The target is a bacterial sulfurtransferase: METTMTQSIESFPNAPAGWTPDQAVKIAKEENIELTDDHWQLIIALQEYYTKVEVPKLRQVKDALNEKFHSKGGVKYLHQVIPGGPIAAGCKMAGLEIPAGAVDKSFGSVA

The starting binder is a nanobody, numbered sequentially along its chain: EVQLVESGGGVVQPGGSLRLSCAASGFDFSRGPMYWYRQAAGIERELIASIAHNGRAFYVDSVKGRFTISRDNSENTMYLQMNSLRAEDTGLYYCARVATSSVSLSDIYRRIRYYWGQGTLVTVSS

Co-folded model of the target and the binder:
């Protein structure tokens, strides 16, 4: 009896031009993030959402992630995956501009 | 099975032109970016151009204005038009596709996989 391996391939359908997954790996290392499937799904979700809006705002990105990750607990769950702020780090890893208000260096808060 | 086959390389004088092709099979070509890399002797491969699913292109500074990337989704083929070639453009040119894959439904980590062609050699010499 031979074990059948199931392959699932995802090719980053909405990746911006010039983005490669090596860029995400490099940023994850700099951010001390160990990439898991949830991180890649966050990257893919962000890349998809940015094709739908011209000027993404923090609240809109939060709402989109809450909808996409609803079954896991939305942005609250994503904060467990990336405690330092899933939106800022996620956008960096995804090759996307960070929405205004996601990083407030003056007060040390990160979304 | 994913396959990428580059062609169109050759020997050309400085200032000349070449058109490279990358024929793809074994995946949905239209769903995702495609990439051109270049490798000069003794140097690691470097990204030189890419094209997103919607046709938007990216170029590194050293080729911007001289090279044009394009894709024909009906032919599953990507192209690189190279004009005003210089000696520094000499090298092996690879097309690439990148994806994540899982070998098991319980795998919580995905593997990043680059799919490369065999490369096509471009030599720019007088």

All structures and outcomes here are computed, and none has been measured in an experiment.

Following K in place of R at binder position 31, the target is predicted to be bound about as well as by the parent sequence, which stays unchanged. In CDR1, R31 lies against target P13 and makes a backbone hydrogen bond to target S11. Lysine only grazes both, which suggests that these contacts contribute little.

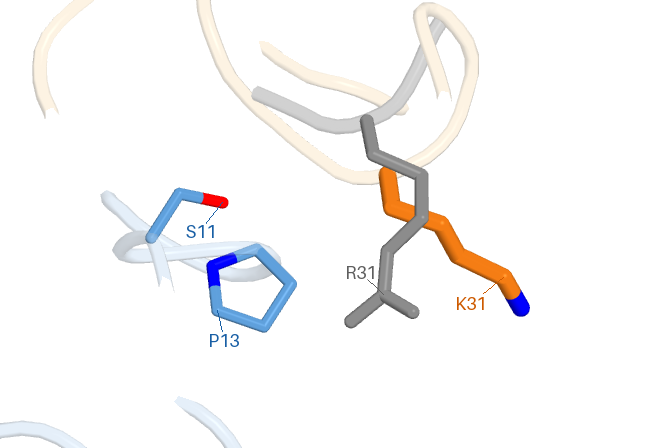
R to K at position 31 beside target S11 and P13, with the old side chain gray, the new one orange and target residues blue. Here and below, any dashes link polar atoms that lie close in one sampled model; a bond that most other predictions lack is treated as absent in the text.

Carrying Y to R at position 114, the nanobody is predicted to be a far weaker binder than the parent sequence. This CDR3 tyrosine rests against target D22 and hydrogen-bonds to it. Arginine could in principle pair with that acid, but the variant has no reliable modelled pose, so a positive charge seems a poor substitute for the ring.

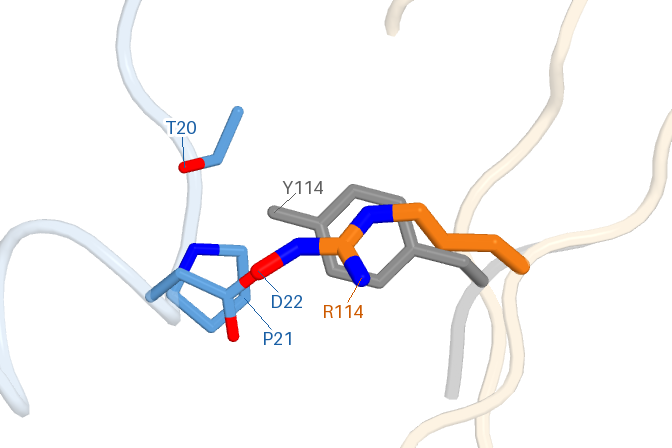
Y to R at position 114, with target T20, P21 and D22.

The variant with T to I at position 100 is predicted to bind the target better, and becomes the parent sequence. This CDR3 residue keeps its backbone-to-backbone hydrogen bond with target E10, while its packing extends from target F12 to E10 and W40. A nonpolar side chain probably suits those two aromatic rings better than threonine's hydroxyl does. The gain comes despite the loss of links from binder R31 and A99 to target S11.

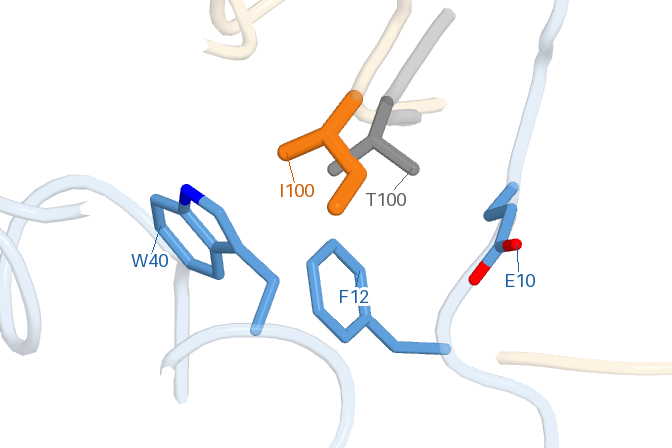
T to I at position 100, with target E10, F12 and W40.

The variant with S to D at position 102 and Y to F at position 109, both in CDR3, shows poorer predicted binding. Aspartate loses serine's backbone hydrogen bond with target S8. Phenylalanine lacks the hydroxyl for tyrosine's hydrogen bond to target E34, and no longer rests on E34 and T36. Binder I108 also loses its backbone bond to target D37. Either mutation could be responsible.

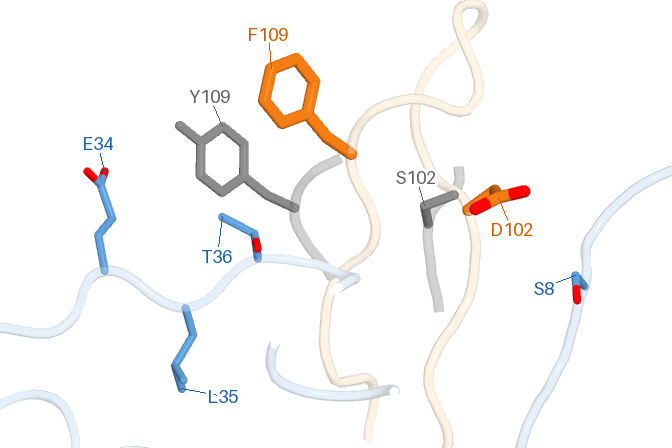
S to D at position 102 and Y to F at position 109, with target S8, E34, L35 and T36.

If I had to sum up the prediction for Y to M at position 114 in a word, it'd be worse. Methionine touches target P21 but gives up tyrosine's packing and hydrogen bond with target D22. The binder shifts, and its I108 and Y109 lose their hydrogen bonds to target D37 and E34. Position 114 may therefore help to seat the rest of CDR3.

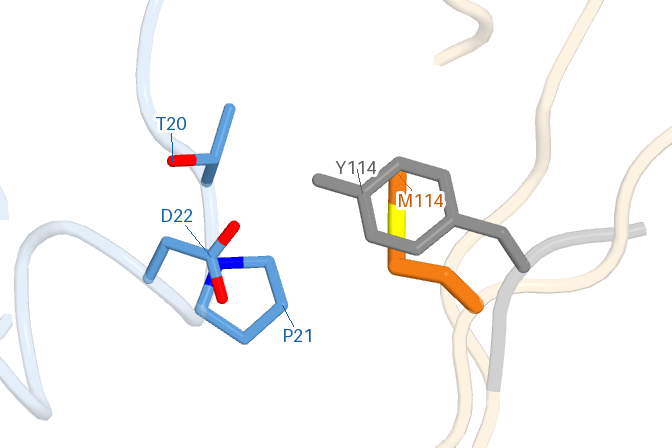
Y to M at position 114, with target T20, P21 and D22.

Following P to W at position 33 and I to Y at position 108, the target is expected to be bound far worse than by the parent sequence. In the parent, P33 of CDR1 sits against target A15, and I108 of CDR3 pairs its backbone with that of target D37. The variant cannot be placed with confidence. Added bulk is a plausible cause, but the two effects cannot be separated.

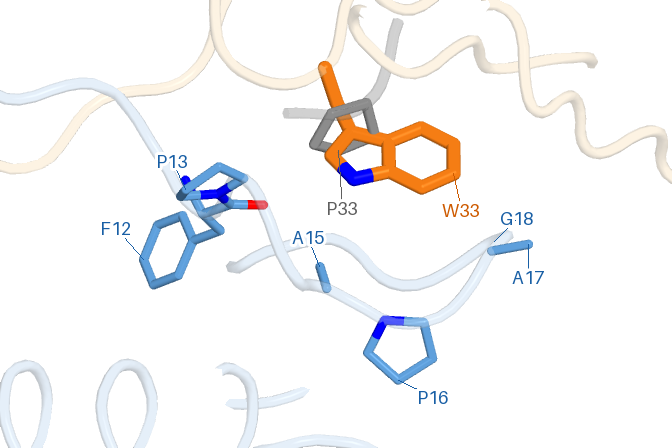
P to W at position 33, with target F12, P13 and A15 through G18.

Carrying V to N at position 98, the nanobody is modelled as a much weaker binder than the parent sequence. Both side chains touch target P21 from CDR3, but a polar amide is probably a poor partner for the proline ring. Elsewhere, binder R31 and H53 lose their packing against target P13, and binder I100 loses its packing against target W40.

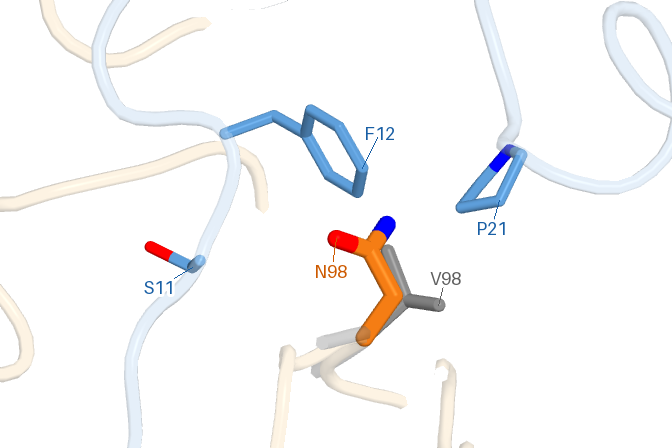
V to N at position 98, with target S11, F12 and P21.

The variant with R to H at position 110 is computed to bind the target worse. This CDR3 arginine lies against target D37 and W40 and forms a salt bridge with D37. Histidine keeps that packing, adds target T36 and hydrogen-bonds to the D37 backbone. Being shorter and mostly uncharged, it makes no salt bridge, which likely accounts for some of the decline.

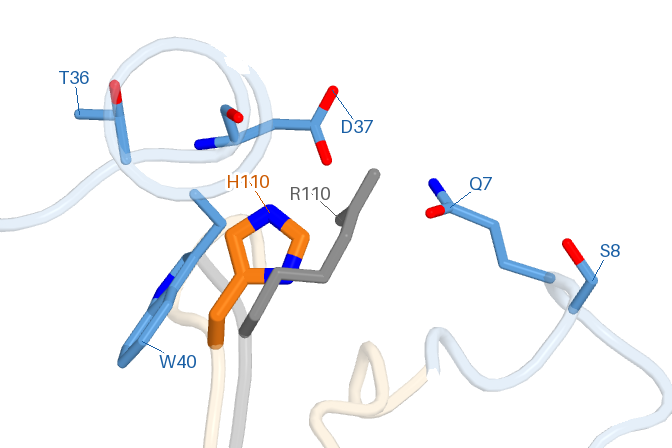
R to H at position 110, with target Q7, S8, T36, D37 and W40.

The variant with S to L at position 50 shows far poorer predicted binding. In CDR2, the small serine hydrogen-bonds to the backbone of target G18. Leucine's side chain cannot make that bond and may be too large for such a close approach. No dependable pose emerges to confirm this.

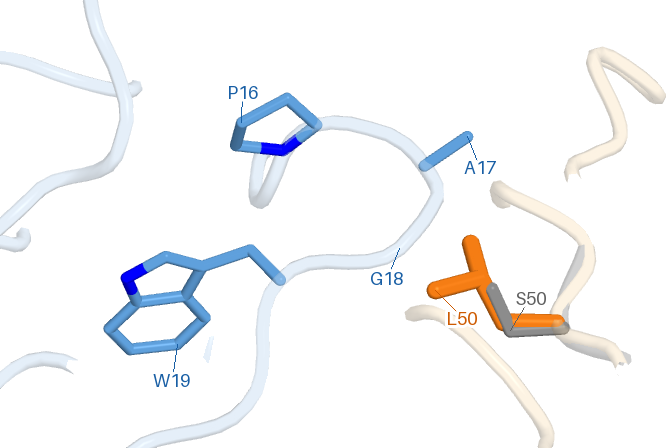
S to L at position 50, laid onto the parent's pose, with target P16 through W19.

Summed up briefly, the prediction for Y to W at position 35 with R to Y at position 113 is much worse. In CDR1, tryptophan preserves tyrosine's hydrogen bond to the target W19 backbone and its contact with target T20. In CDR3, Y113 loses arginine's hydrogen bond to target Q7 and finds no stable partner. Binder R31 and H53 also lose packing around target P13. The blame cannot be assigned to one mutation.

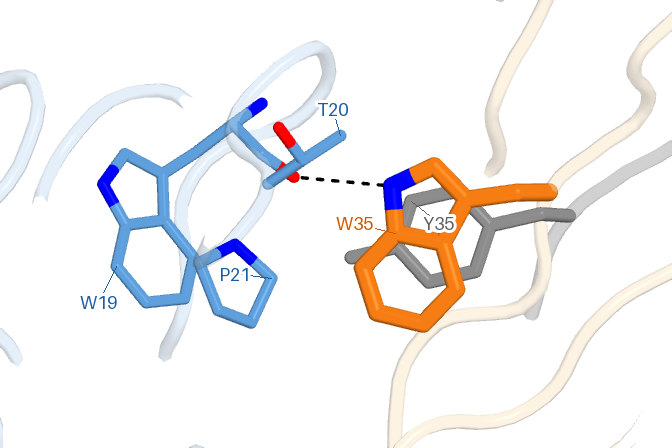
Y to W at position 35, with target W19, T20 and P21.

Following S to N at position 50 and F to I at position 58, the target is predicted to be bound far worse than by the parent sequence. Both CDR2 residues meet the same target loop, with S50 bonding to the G18 backbone and F58 covering A17 and G18. The variant has no convincing pose. Crowding at position 50, loss of the flat ring at position 58, or both could explain this.

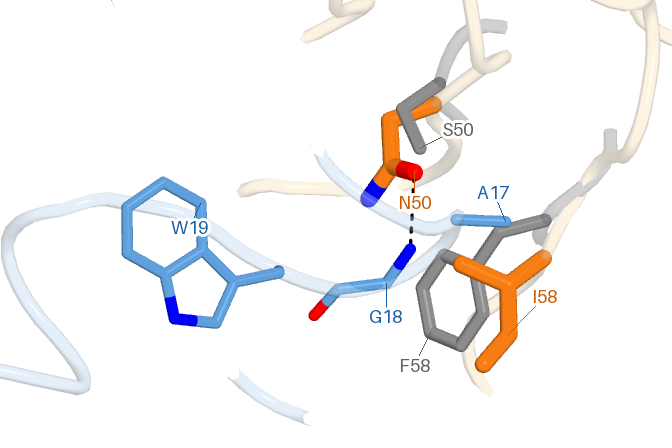
S to N at position 50 and F to I at position 58, with target A17, G18 and W19.

Carrying Y to W at position 114, the nanobody is expected to be a stronger binder than the parent sequence, and the mutation is kept alongside I100. Tryptophan retains the hydrogen bond to target D22 and now leans on target T20. Binder I112 gains contact with target W40, and binder R31 recovers its bond to target S11. Taken with the arginine and methionine results, this suggests a preference for an aromatic ring that can donate a hydrogen bond.

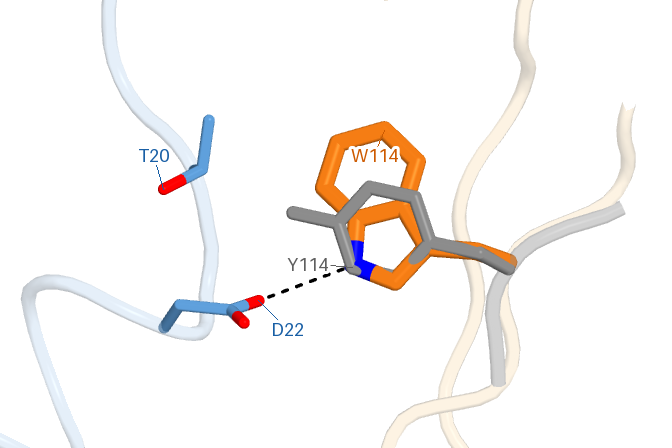
Y to W at position 114, with target T20 and D22.

The variant with I to W at position 100 is predicted to bind the target far worse. Tryptophan keeps the backbone bond to target E10 and reaches beyond target F12 and W40 to D37 and I44. However, binder S102 and I108 lose their backbone bonds to target S8 and D37, and binder S101 leaves target I9. The large ring apparently displaces other parts of CDR3.

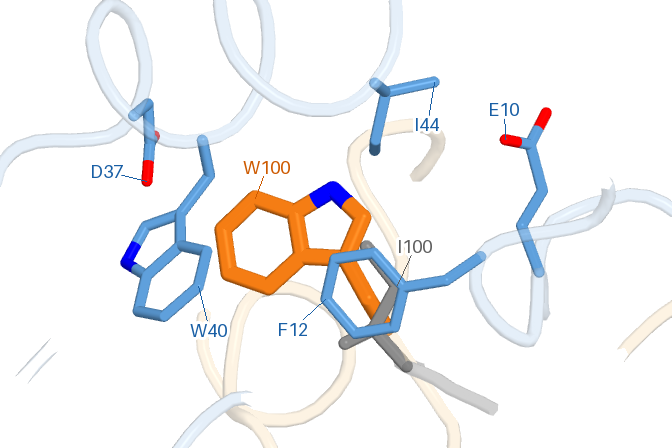
I to W at position 100, with target E10, F12, D37, W40 and I44.

The variant with H to S at position 53 and A to F at position 99 shows better predicted binding, and both mutations join the parent sequence. In CDR2, serine keeps histidine's hydrogen bond to the target P13 backbone but sheds its packing against P13 and N14. In CDR3, where alanine only skims the target, phenylalanine lies along target I9, E10 and S11. That added surface is a plausible source of the gain, though neither mutation is tested alone.

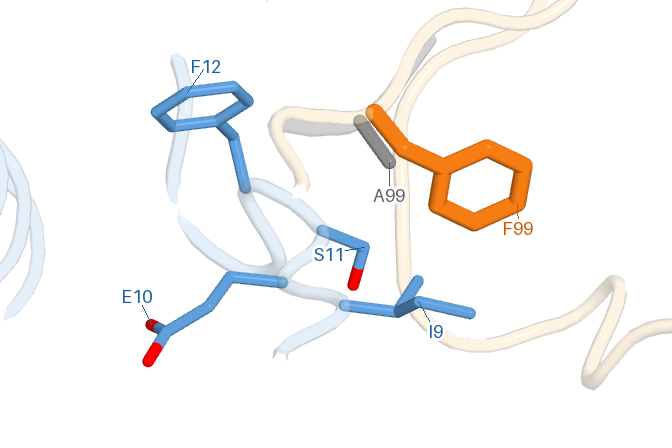
A to F at position 99, with target I9 through F12.

If I had to sum up S to H at position 50 with S to G at position 102, the computed verdict would be far worse. The parent's serines bond to the backbones of target G18 and S8, respectively, and the variant finds no trustworthy pose. Histidine may crowd the target loop, as suspected for leucine and asparagine, while glycine may make CDR3 too flexible.

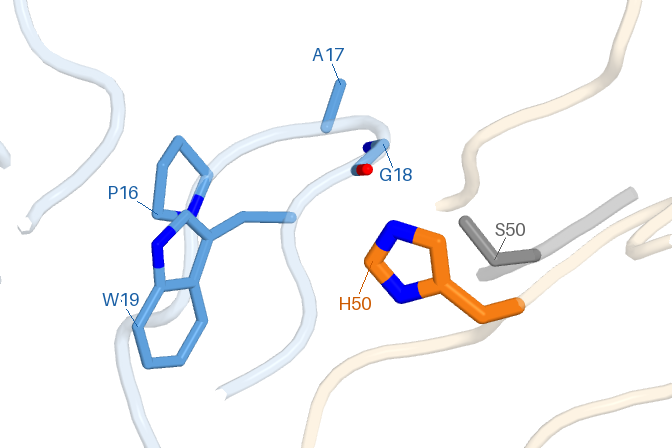
S to H at position 50, with target P16 through W19.

Following I to V at position 100, the target is predicted to be bound about as well as by the parent sequence, which keeps isoleucine. Valine holds the backbone bond to target E10 and the contacts with target F12 and W40, while trading packing against E10 for target P21. A modest, branched, nonpolar side chain seems sufficient here.

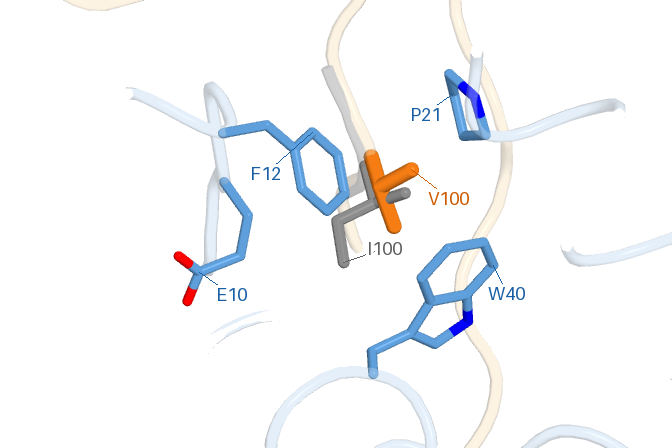
I to V at position 100, with target E10, F12, P21 and W40.

Carrying A to N at position 52 and I to L at position 112, the nanobody is predicted to be a far weaker binder than the parent sequence. In CDR2, asparagine exchanges alanine's contact with target A17 for a hydrogen bond to the target A15 backbone. In CDR3, leucine still touches target P21 and D22 and adds V25 and W40. Binder S102 loses its backbone bond to target S8, but the contacts do not clearly explain so large a drop.

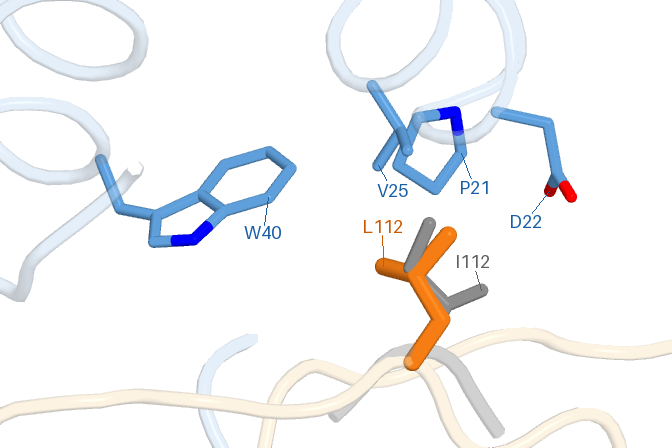
I to L at position 112, with target P21, D22, V25 and W40.

The best design overall combines H to S at position 53, A to F at position 99, T to I at position 100 and Y to W at position 114. It has a confidently modelled interface and is predicted to bind far better than the starting nanobody.

Its sequence is: EVQLVESGGGVVQPGGSLRLSCAASGFDFSRGPMYWYRQAAGIERELIASIASNGRAFYVDSVKGRFTISRDNSENTMYLQMNSLRAEDTGLYYCARVFISSVSLSDIYRRIRWYWGQGTLVTVSS

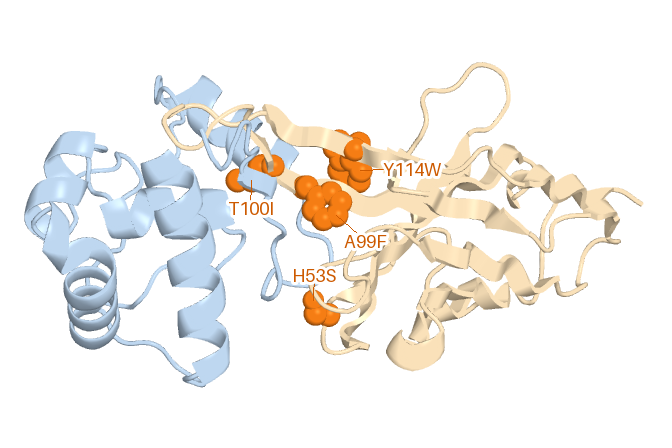
The whole final complex, with the target pale blue, the binder pale orange and side chains that differ from the start as orange spheres.

The predictions favor a binder whose CDR3 carries most of the interface, with positions 100, 102 and 108 bonding backbone to backbone with target E10, S8 and D37. They prefer isoleucine or valine at position 100 against target F12 and W40, nonpolar valine at 98 against target P21, and arginine at 110 for the salt bridge to target D37. Position 114 does best with an aromatic hydrogen-bond donor facing target D22, tryptophan ahead of tyrosine. Phenylalanine at 99 and serine at 53 are favored as a pair. Outside CDR3, the best design keeps a small serine at 50 and a tyrosine at 35 bonded to the backbones of target G18 and W19.

The predictions argue against enlarging position 50, placing a bulky ring at 100, putting a polar amide at 98, or removing the charge at 110 or the ring at 114. Mutations at binder positions 33, 35, 52, 58, 102, 108, 109, 112 and 113 are tested only in pairs that fare poorly, so their starting residues are the cautious choice, although their individual importance remains unresolved.